This site poses the problem of covering a broad, greasy surface while satisfying the polar groups scattered through it. The target, a PE domain-containing protein from Mycobacteriaceae, presents aromatic and aliphatic side chains along its helices, mixed with charges and exposed backbone.

Target sequence: MSNDEEDTYINLATLWLADGACEELAARCELLRSTFAGIIARLESFAPANHVIFGDCEEGRGWGRVVHDAAQAPTGSLAAVLEQHRCVLTEFAETFRRIGDAYAEVDTGSADCARRALR

Starting minibinder, 73 residues: QLSESEVTDPKSAIEFAKERKKRYRERLKDPALSEEEKEKVKNFIAAVELFALSKLAGKASIEEFLEGDESLN

Computed backbone of the complex, before any changes:
Amino acid sequence: MSNDEEDTYINLATLWLADGACEELAARCELLRSTFAGIIARLESFAPANHVIFGDCEEGRGWGRVVHDAAQAPTGSLAAVLEQHRCVLTEFAETFRRIGDAYAEVDTGSADCARRALR
Amino acid sequence: QLSESEVTDPKSAIEFAKERKKRYRERLKDPALSEEEKEKVKNFIAAVELFALSKLAGKASIEEFLEGDESLN
């Protein structure tokens, strides 16, 4: 890779990150986190309707118990797995914001340095 | 035939789901079923799918969920 090509790629990446890309990535992580939170809430509320959905017979009550456990048991359920992923997305969003803030500080310092040099 | 209590791993969950859904789909072909009974059997099929998904999700990573569910976008 030539020095000019490497400098071009680095400059484009720096400009893209300084131009709000990290904030956009953080916002996408938060959207997914909210979506997972909504799905978790639906899973945790499903059990109150099980007798209406499956009927009050042995087969229906059996599936009601199985679905309740599959949806919201403390371990091995969909809600438990989605909660783990939701926490990771929160950490990703915070990390993207820290990266974006760091690049913005570098850009501000570089602009100040350039102004002083031109004096 | 496997009962749901014997299903502990993803391969068993897939086989259990295929067998139980097949049985419920055959039940749905019975013209004597009322619409109410048909809805309950459709709900049983959804329950089988949710049960199998919970057994698979205990092994899945977030990358597999994101790659396998484009509808979140």

The target's F36, I39, F46, F54, W63 and L78 supply much of the nonpolar surface, while its R42, E59 and R65 carry charge. Every mutation below is made in the binder, and each mutant is built from and compared with the incumbent, the best design so far. All structures, gains, losses and ties here are computed estimates, not measurements.

## Mutant 1

Problem: Would K42E with F44Y hurt how the starting binder sticks to the target?

Solution: No, the pair is predicted to help greatly. On binder helix 2, F44 lies against target F54, E59, G60 and W63. Tyrosine keeps that packing and adds a hydrogen bond to the backbone of target F54. Elsewhere, binder N43, F51 and L53 gain contacts, while F16 and S54 lose some. Position 42 has no steady contact before or after, so the new hydroxyl is the likelier cause, though it is not tested alone. Both mutations carry forward.

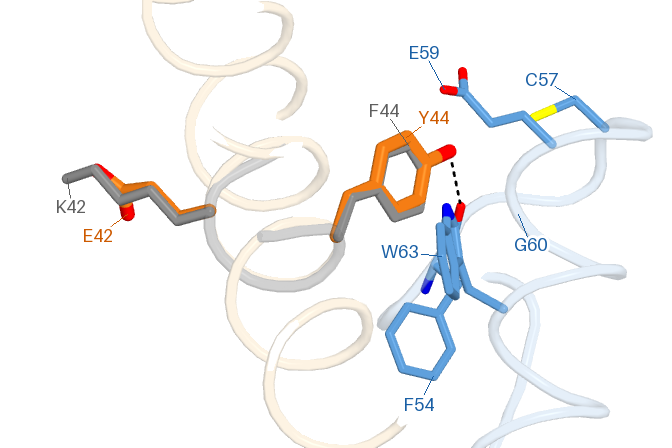
F44Y and K42E near target F54, E59, G60 and W63, with the old binder overlaid on the new pose, old side chains gray, new ones orange and target residues blue. Here and below, any dashes link polar atoms that lie close in one sampled model; the text follows the consensus of the predictions, so the two can differ.

## Mutant 2

Problem: Predict the consequence of K40Q and L50F for target engagement.

Solution: Engagement is expected to be far weaker. On binder helix 2, Q40 keeps the lysine's contact with target F54 and adds G55. Binder L50 rests on target L43 and F46, but phenylalanine lies against V67, A70, A71 and L78 instead. Binder N43, F51 and L53 lose their recently gained contacts, suggesting that the larger ring unsettles the helix.

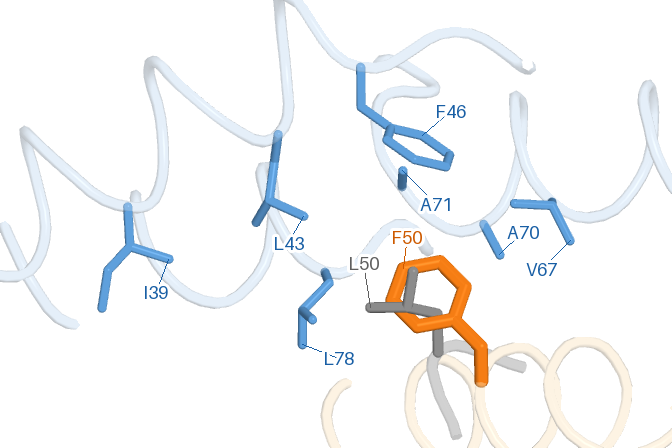
L50F among target L43, F46, V67, A70, A71 and L78.

## Mutant 3

Problem: Where does the Q1N, E4P, E35P mutant land relative to the incumbent?

Solution: About on par in the prediction, so the incumbent stays. Binder positions 1 and 35 make no steady contact in either form. In the binder's opening loop, E4 grazes target V66, whereas proline meets W63. Binder Y44 also gains a hydrogen bond to the backbone of target G60, yet these additions bring no clear benefit.

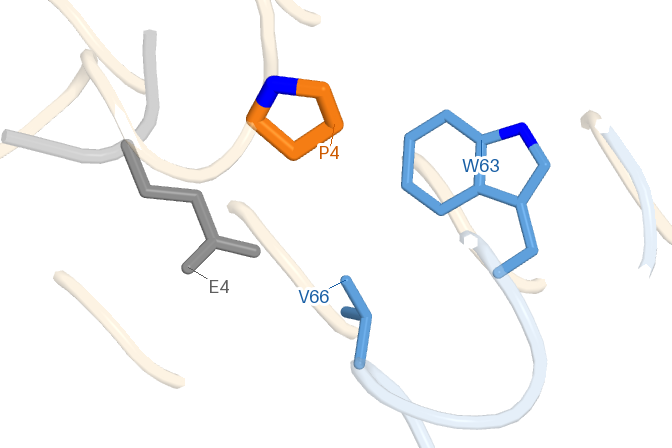
E4P beside target W63 and V66.

## Mutant 4

Problem: Tag the N43S, Y44S, L66I mutant as better, worse or a tie.

Solution: Worse, by a large predicted margin, with no reliable placement on the target. In the incumbent, N43 touches target F46, I53 and F54 and hydrogen-bonds to the I53 backbone, beside the bond from binder Y44. Serines are probably too short to replace either residue. The altered branching at binder position 66, which covers target L32 and F36, may also cost something.

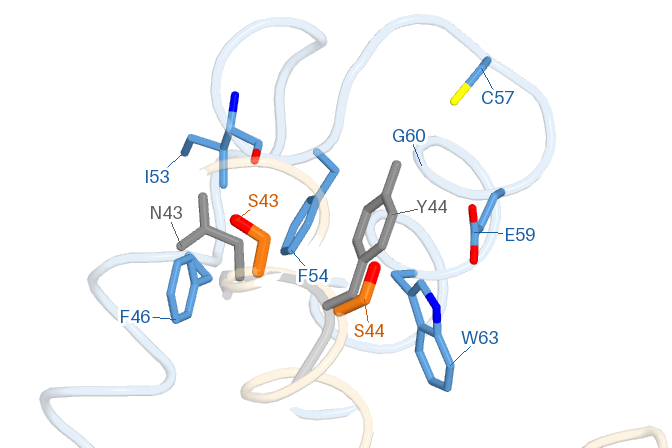
Y44S and N43S overlaid on the earlier pose, near target F46, I53, F54 and W63.

## Mutant 5

Problem: Do R27Y, K40Q and N43L disrupt the binder's association with the target?

Solution: Yes, severe disruption is predicted, and the bound arrangement becomes uncertain. R27, on binder helix 1, forms a salt bridge with target E59 that neutral tyrosine cannot reproduce. Leucine resembles binder N43 in size, but its side chain cannot hydrogen-bond. Either loss could matter, as could the change at binder K40, next to target F54.

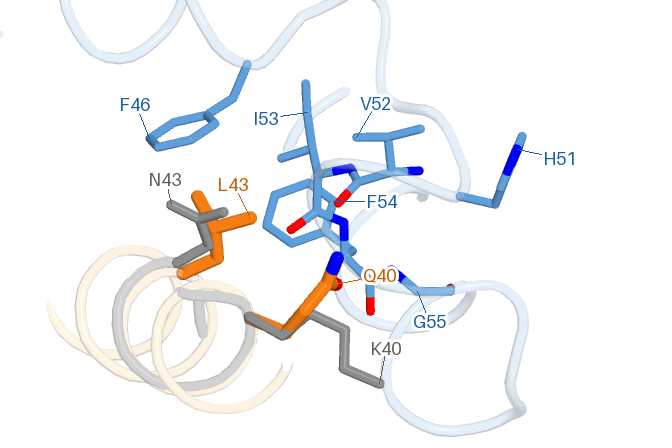
N43L and K40Q overlaid on the earlier pose, near target F46, I53, F54 and G55.

## Mutant 6

Problem: If the K40G, N43A mutant were made, would it lose grip on the target?

Solution: Yes, its grip is expected to loosen greatly, and no dependable complex emerges. Glycine removes the binder side chain lying on target F54, and alanine removes the amide next to target I53. Trimming both probably uncovers this patch, and glycine may also destabilize binder helix 2.

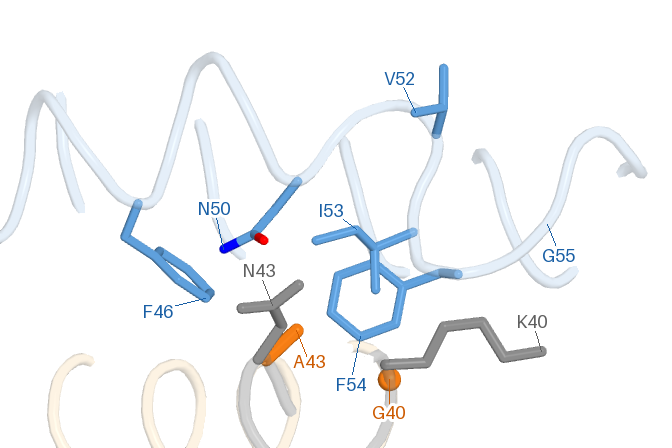
N43A and K40G near target F46, I53, F54 and G55.

## Mutant 7

Problem: Would Y44F with A57L hurt how this binder sticks to the target?

Solution: Yes, the pair is predicted to hurt badly, leaving the binder's position in doubt. Y44F removes the hydroxyl that can bond to the target's F54 backbone. However, the starting design docks with phenylalanine here, so suspicion also falls on A57L. That binder loop alanine sits against target L78 and V81, where leucine may not fit.

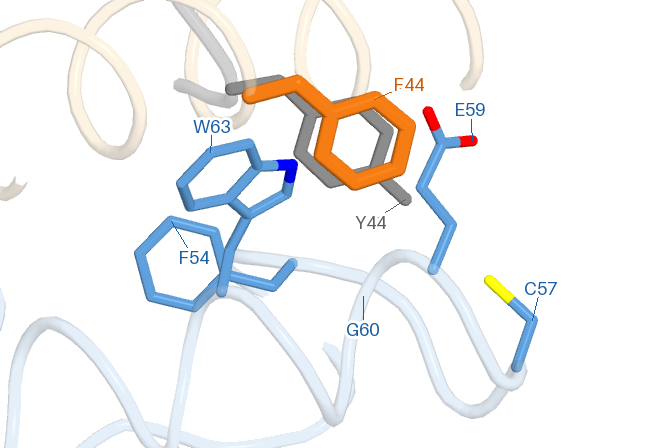
Y44F overlaid on the earlier pose, near target F54, E59, G60 and W63.

## Mutant 8

Problem: Predict how F51V, A57V and F65Q affect target engagement.

Solution: Computed engagement is far weaker, with no trustworthy pose. Binder F51 covers target W63 and V66, while F65, on binder helix 3, nestles among target F36, I39, L78 and L82. Valine shortens the first, and glutamine offers a polar amide to the greasy surroundings of the second. Both plausibly sacrifice packing, and A57V may add crowding.

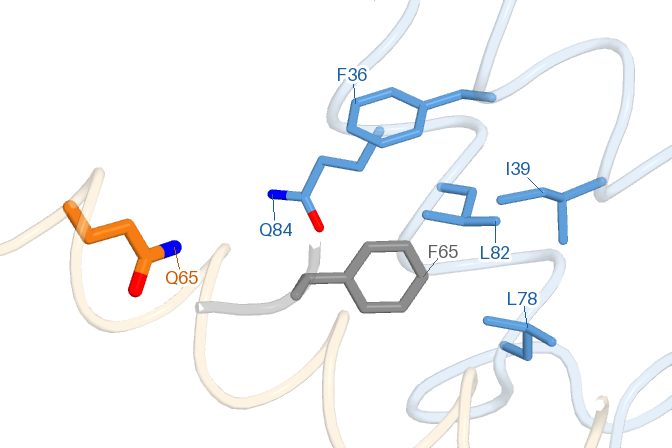
F65Q overlaid on the earlier pose, among target F36, I39, L78 and L82.

## Mutant 9

Problem: Where does the S54I, F65M mutant stand against the incumbent?

Solution: Far below it in the prediction, and its contacts cannot be assigned. Binder S54 lies against target L78, where branched isoleucine may be too bulky. Methionine keeps binder position 65 nonpolar but lacks the flat ring. Shape may therefore matter as much as greasiness, although the two effects cannot be separated.

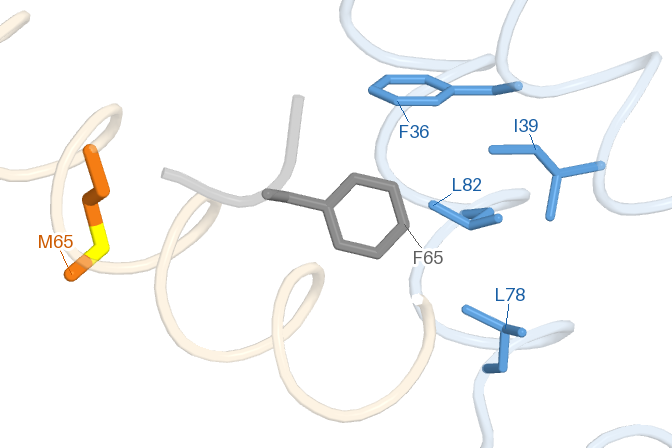
F65M overlaid on the earlier pose, among target F36, I39, L78 and L82.

## Mutant 10

Problem: Is the R27Y, Y44A, A47I mutant better, worse or tied?

Solution: It is predicted to be much worse and finds no convincing seat. The mutations remove the charge paired with target E59 and the ring spanning target F54 to W63. They also enlarge binder A47, whose methyl fits against those same aromatics. Any of these could be responsible.

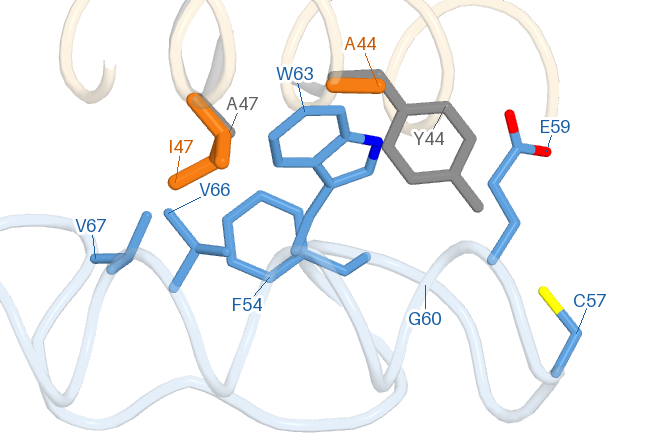
Y44A and A47I overlaid on the earlier pose, near target F54, E59, W63 and V67.

## Mutant 11

Problem: Do L50F, S54Y and A57Q disrupt association with the target?

Solution: Yes, modelled association suffers greatly. Binder F50 again abandons target L43 and F46, this time for V67 and A71. Binder Y54 meets target A70 instead of L78, and Q57 trades packing against target L78 and V81 for a hydrogen bond to the G76 backbone. Binder F51 and F65 also lose contacts. The larger side chains find new partners, apparently at the expense of the existing nonpolar fit.

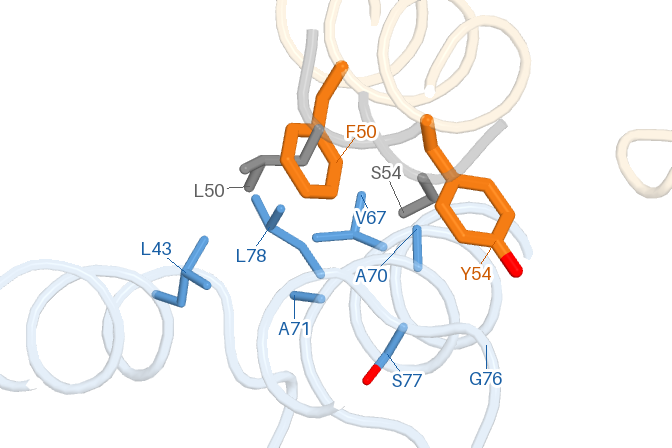
L50F and S54Y near target L43, V67, A70, A71 and L78.

## Mutant 12

Problem: Would a binder carrying K40W, S54M and F65I lose its grip?

Solution: Yes, a far looser grip is predicted, without a settled pose. Tryptophan adds bulk beside target F54, as methionine does beside target L78, while isoleucine offers less surface than binder F65. Crowding at the former sites or a gap at the latter could explain the result.

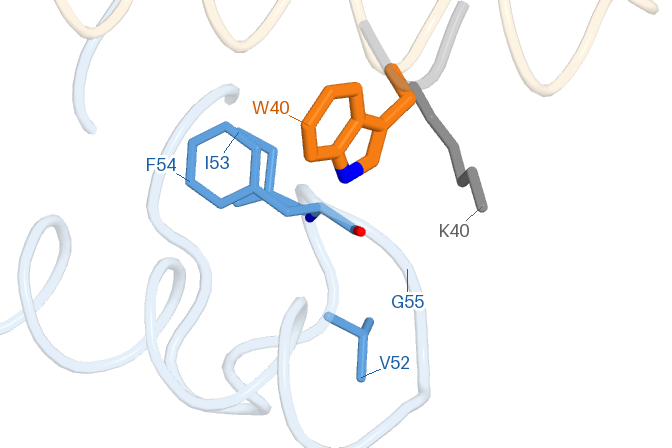
K40W beside target V52, I53, F54 and G55.

## Mutant 13

Problem: Would N43L with A57N hurt the binder's hold on the target?

Solution: Yes, it is expected to hurt a great deal, and no reliable complex is found. Leucine again removes the amide that can bond to the target's I53 backbone. Asparagine puts a larger, polar group beside nonpolar target L78 and V81. Each seems mismatched to its surroundings, but neither is tested alone.

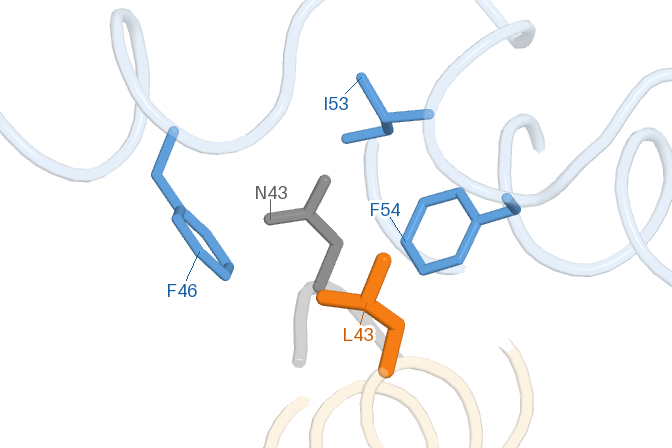
N43L beside target F46, I53 and F54.

## Mutant 14

Problem: Predict the consequence of L66M and D69E for target engagement.

Solution: Little or no change is predicted, and neither mutation is kept. On binder helix 3, methionine preserves the leucine's contacts with target L32 and F36 and also reaches T35. Binder position 69 only brushes target I39 with either acid. This end of the interface seems to tolerate conservative swaps.

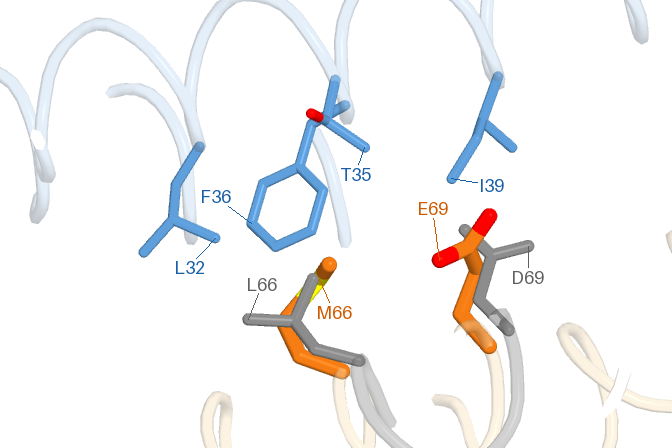
L66M and D69E near target L32, T35, F36 and I39.

## Mutant 15

Problem: Where does the S54K, I62Y mutant land relative to the incumbent?

Solution: It is computed to land far below, with its docking unresolved. Lysine brings a long, charged side chain to where binder S54 meets target L78. Tyrosine brings a broad ring to where I62, on binder helix 3, meets target H85. Burying the charge or accommodating the extra bulk may be costly.

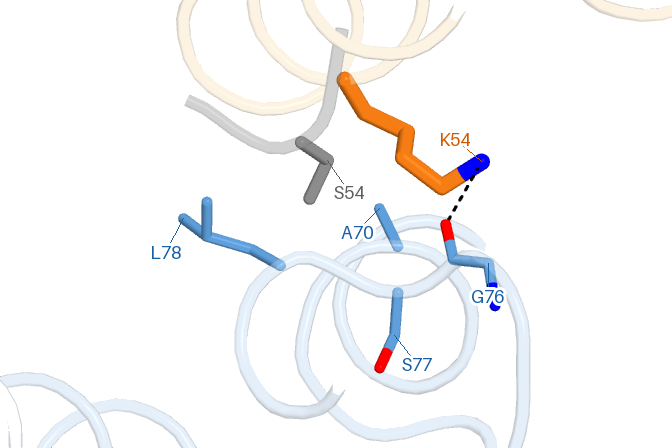
S54K near target A70, G76, S77 and L78.

## Mutant 16

Problem: Tag the R27L, N43F, A46G mutant as better, worse or a tie.

Solution: Far worse, by prediction, and no credible pose remains. Leucine cannot form the salt bridge to target E59, and a phenyl ring cannot replace the hydrogen bond to target I53. Glycine removes the binder methyl touching target F46 and may loosen helix 2. The share owed to each is unknown.

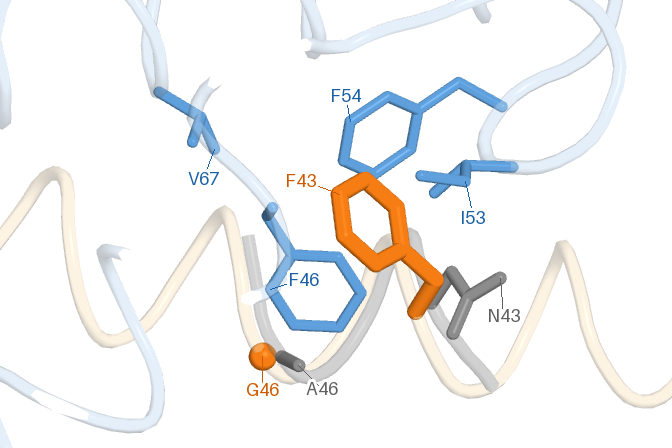
N43F and A46G overlaid on the earlier pose, near target F46, I53, F54 and V67.

## Mutant 17

Problem: Do E4R, S5D and N73Q disrupt association with the target?

Solution: No, association is predicted to improve, and all three carry forward. Where binder E4 only skims target V66, arginine lies along G62, W63 and V66, and binder F16 regains contact with target W63. Binder loop positions 5 and 73 have no steady contacts before or after. The arginine's broader packing plausibly outweighs its closeness to the like-charged target R65. Merely removing the acid or reaching W63 seems insufficient, since E4P does both in a mutant that ties.

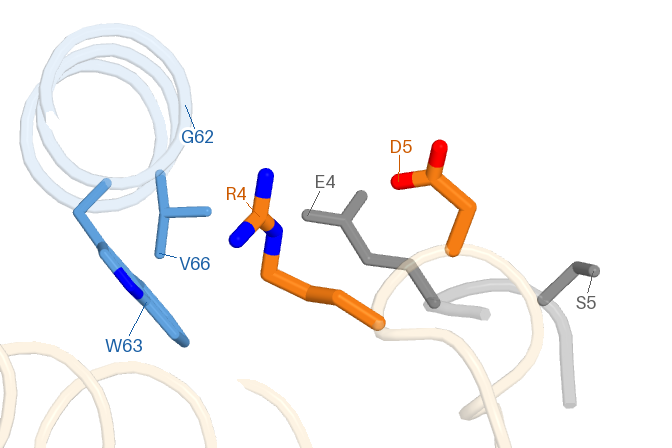
E4R and S5D near target G62, W63 and V66.

## Mutant 18

Problem: If the K40Q, E42K, F51L mutant were made, would it lose grip on the target?

Solution: Yes, its predicted grip loosens sharply, so the incumbent stays. Locally, little changes: binder Q40 keeps target F54 and adds G55, binder L51 still touches target W63 and V66, and position 42 still has no steady partner. Yet the pose shifts. Binder S54 gains packing and a backbone hydrogen bond at target A70, while binder R4 leaves target G62, W63 and R65. That lost packing may matter, but the contacts do not single out a mutation.

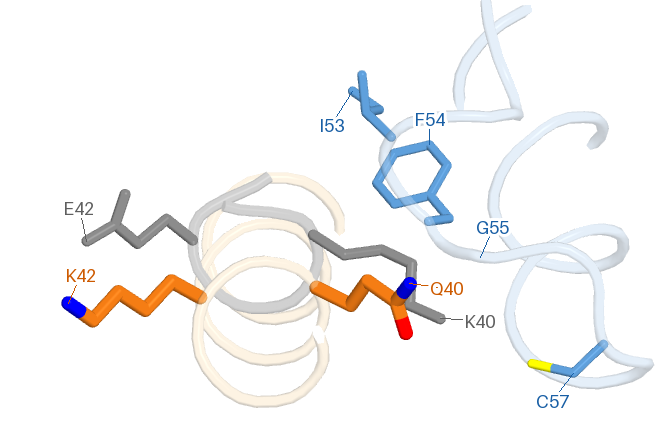
K40Q and E42K near target I53, F54, G55 and C57.

## The design and its target

The best design overall is mutant 17, predicted to be far better than the start. It carries E4R, S5D, K42E, F44Y and N73Q.

Final sequence: QLSRDEVTDPKSAIEFAKERKKRYRERLKDPALSEEEKEKVENYIAAVELFALSKLAGKASIEEFLEGDESLQ

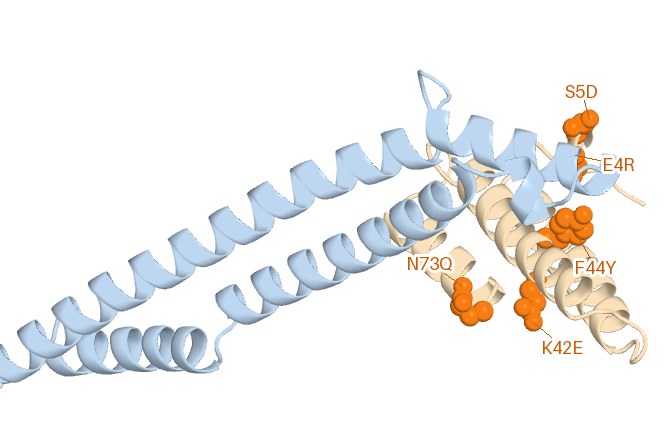
The whole final complex, with the target pale blue, the binder pale orange and side chains that differ from the start as orange spheres.

The predictions favor a binder whose helix 2 combines packing with hydrogen bonds to the target's backbone: asparagine at 43 for target I53, and tyrosine at 44 for target F54 and G60. Around target W63 they favor binder F16, Y24 and F51, along with a long side chain such as arginine at 4. Binder L50 suits target L43 and F46, and an aromatic ring at 65 suits target F36, I39, L78 and L82. Binder K40 covers target F54, while binder R27 and E49 pair with target E59 and R42 respectively. Position 66 appears to accept leucine or methionine.

The predictions disfavor enlarging binder A47, L50, S54 or A57, replacing K40 or the rings at 51 and 65, and stripping the charge from R27 or the hydrogen-bonding groups from N43 and Y44. Because every mutant combines mutations, these preferences are inferences, firmest where they recur: an amide at 43, a phenol at 44, a phenyl ring at 65, and small side chains at 54 and 57.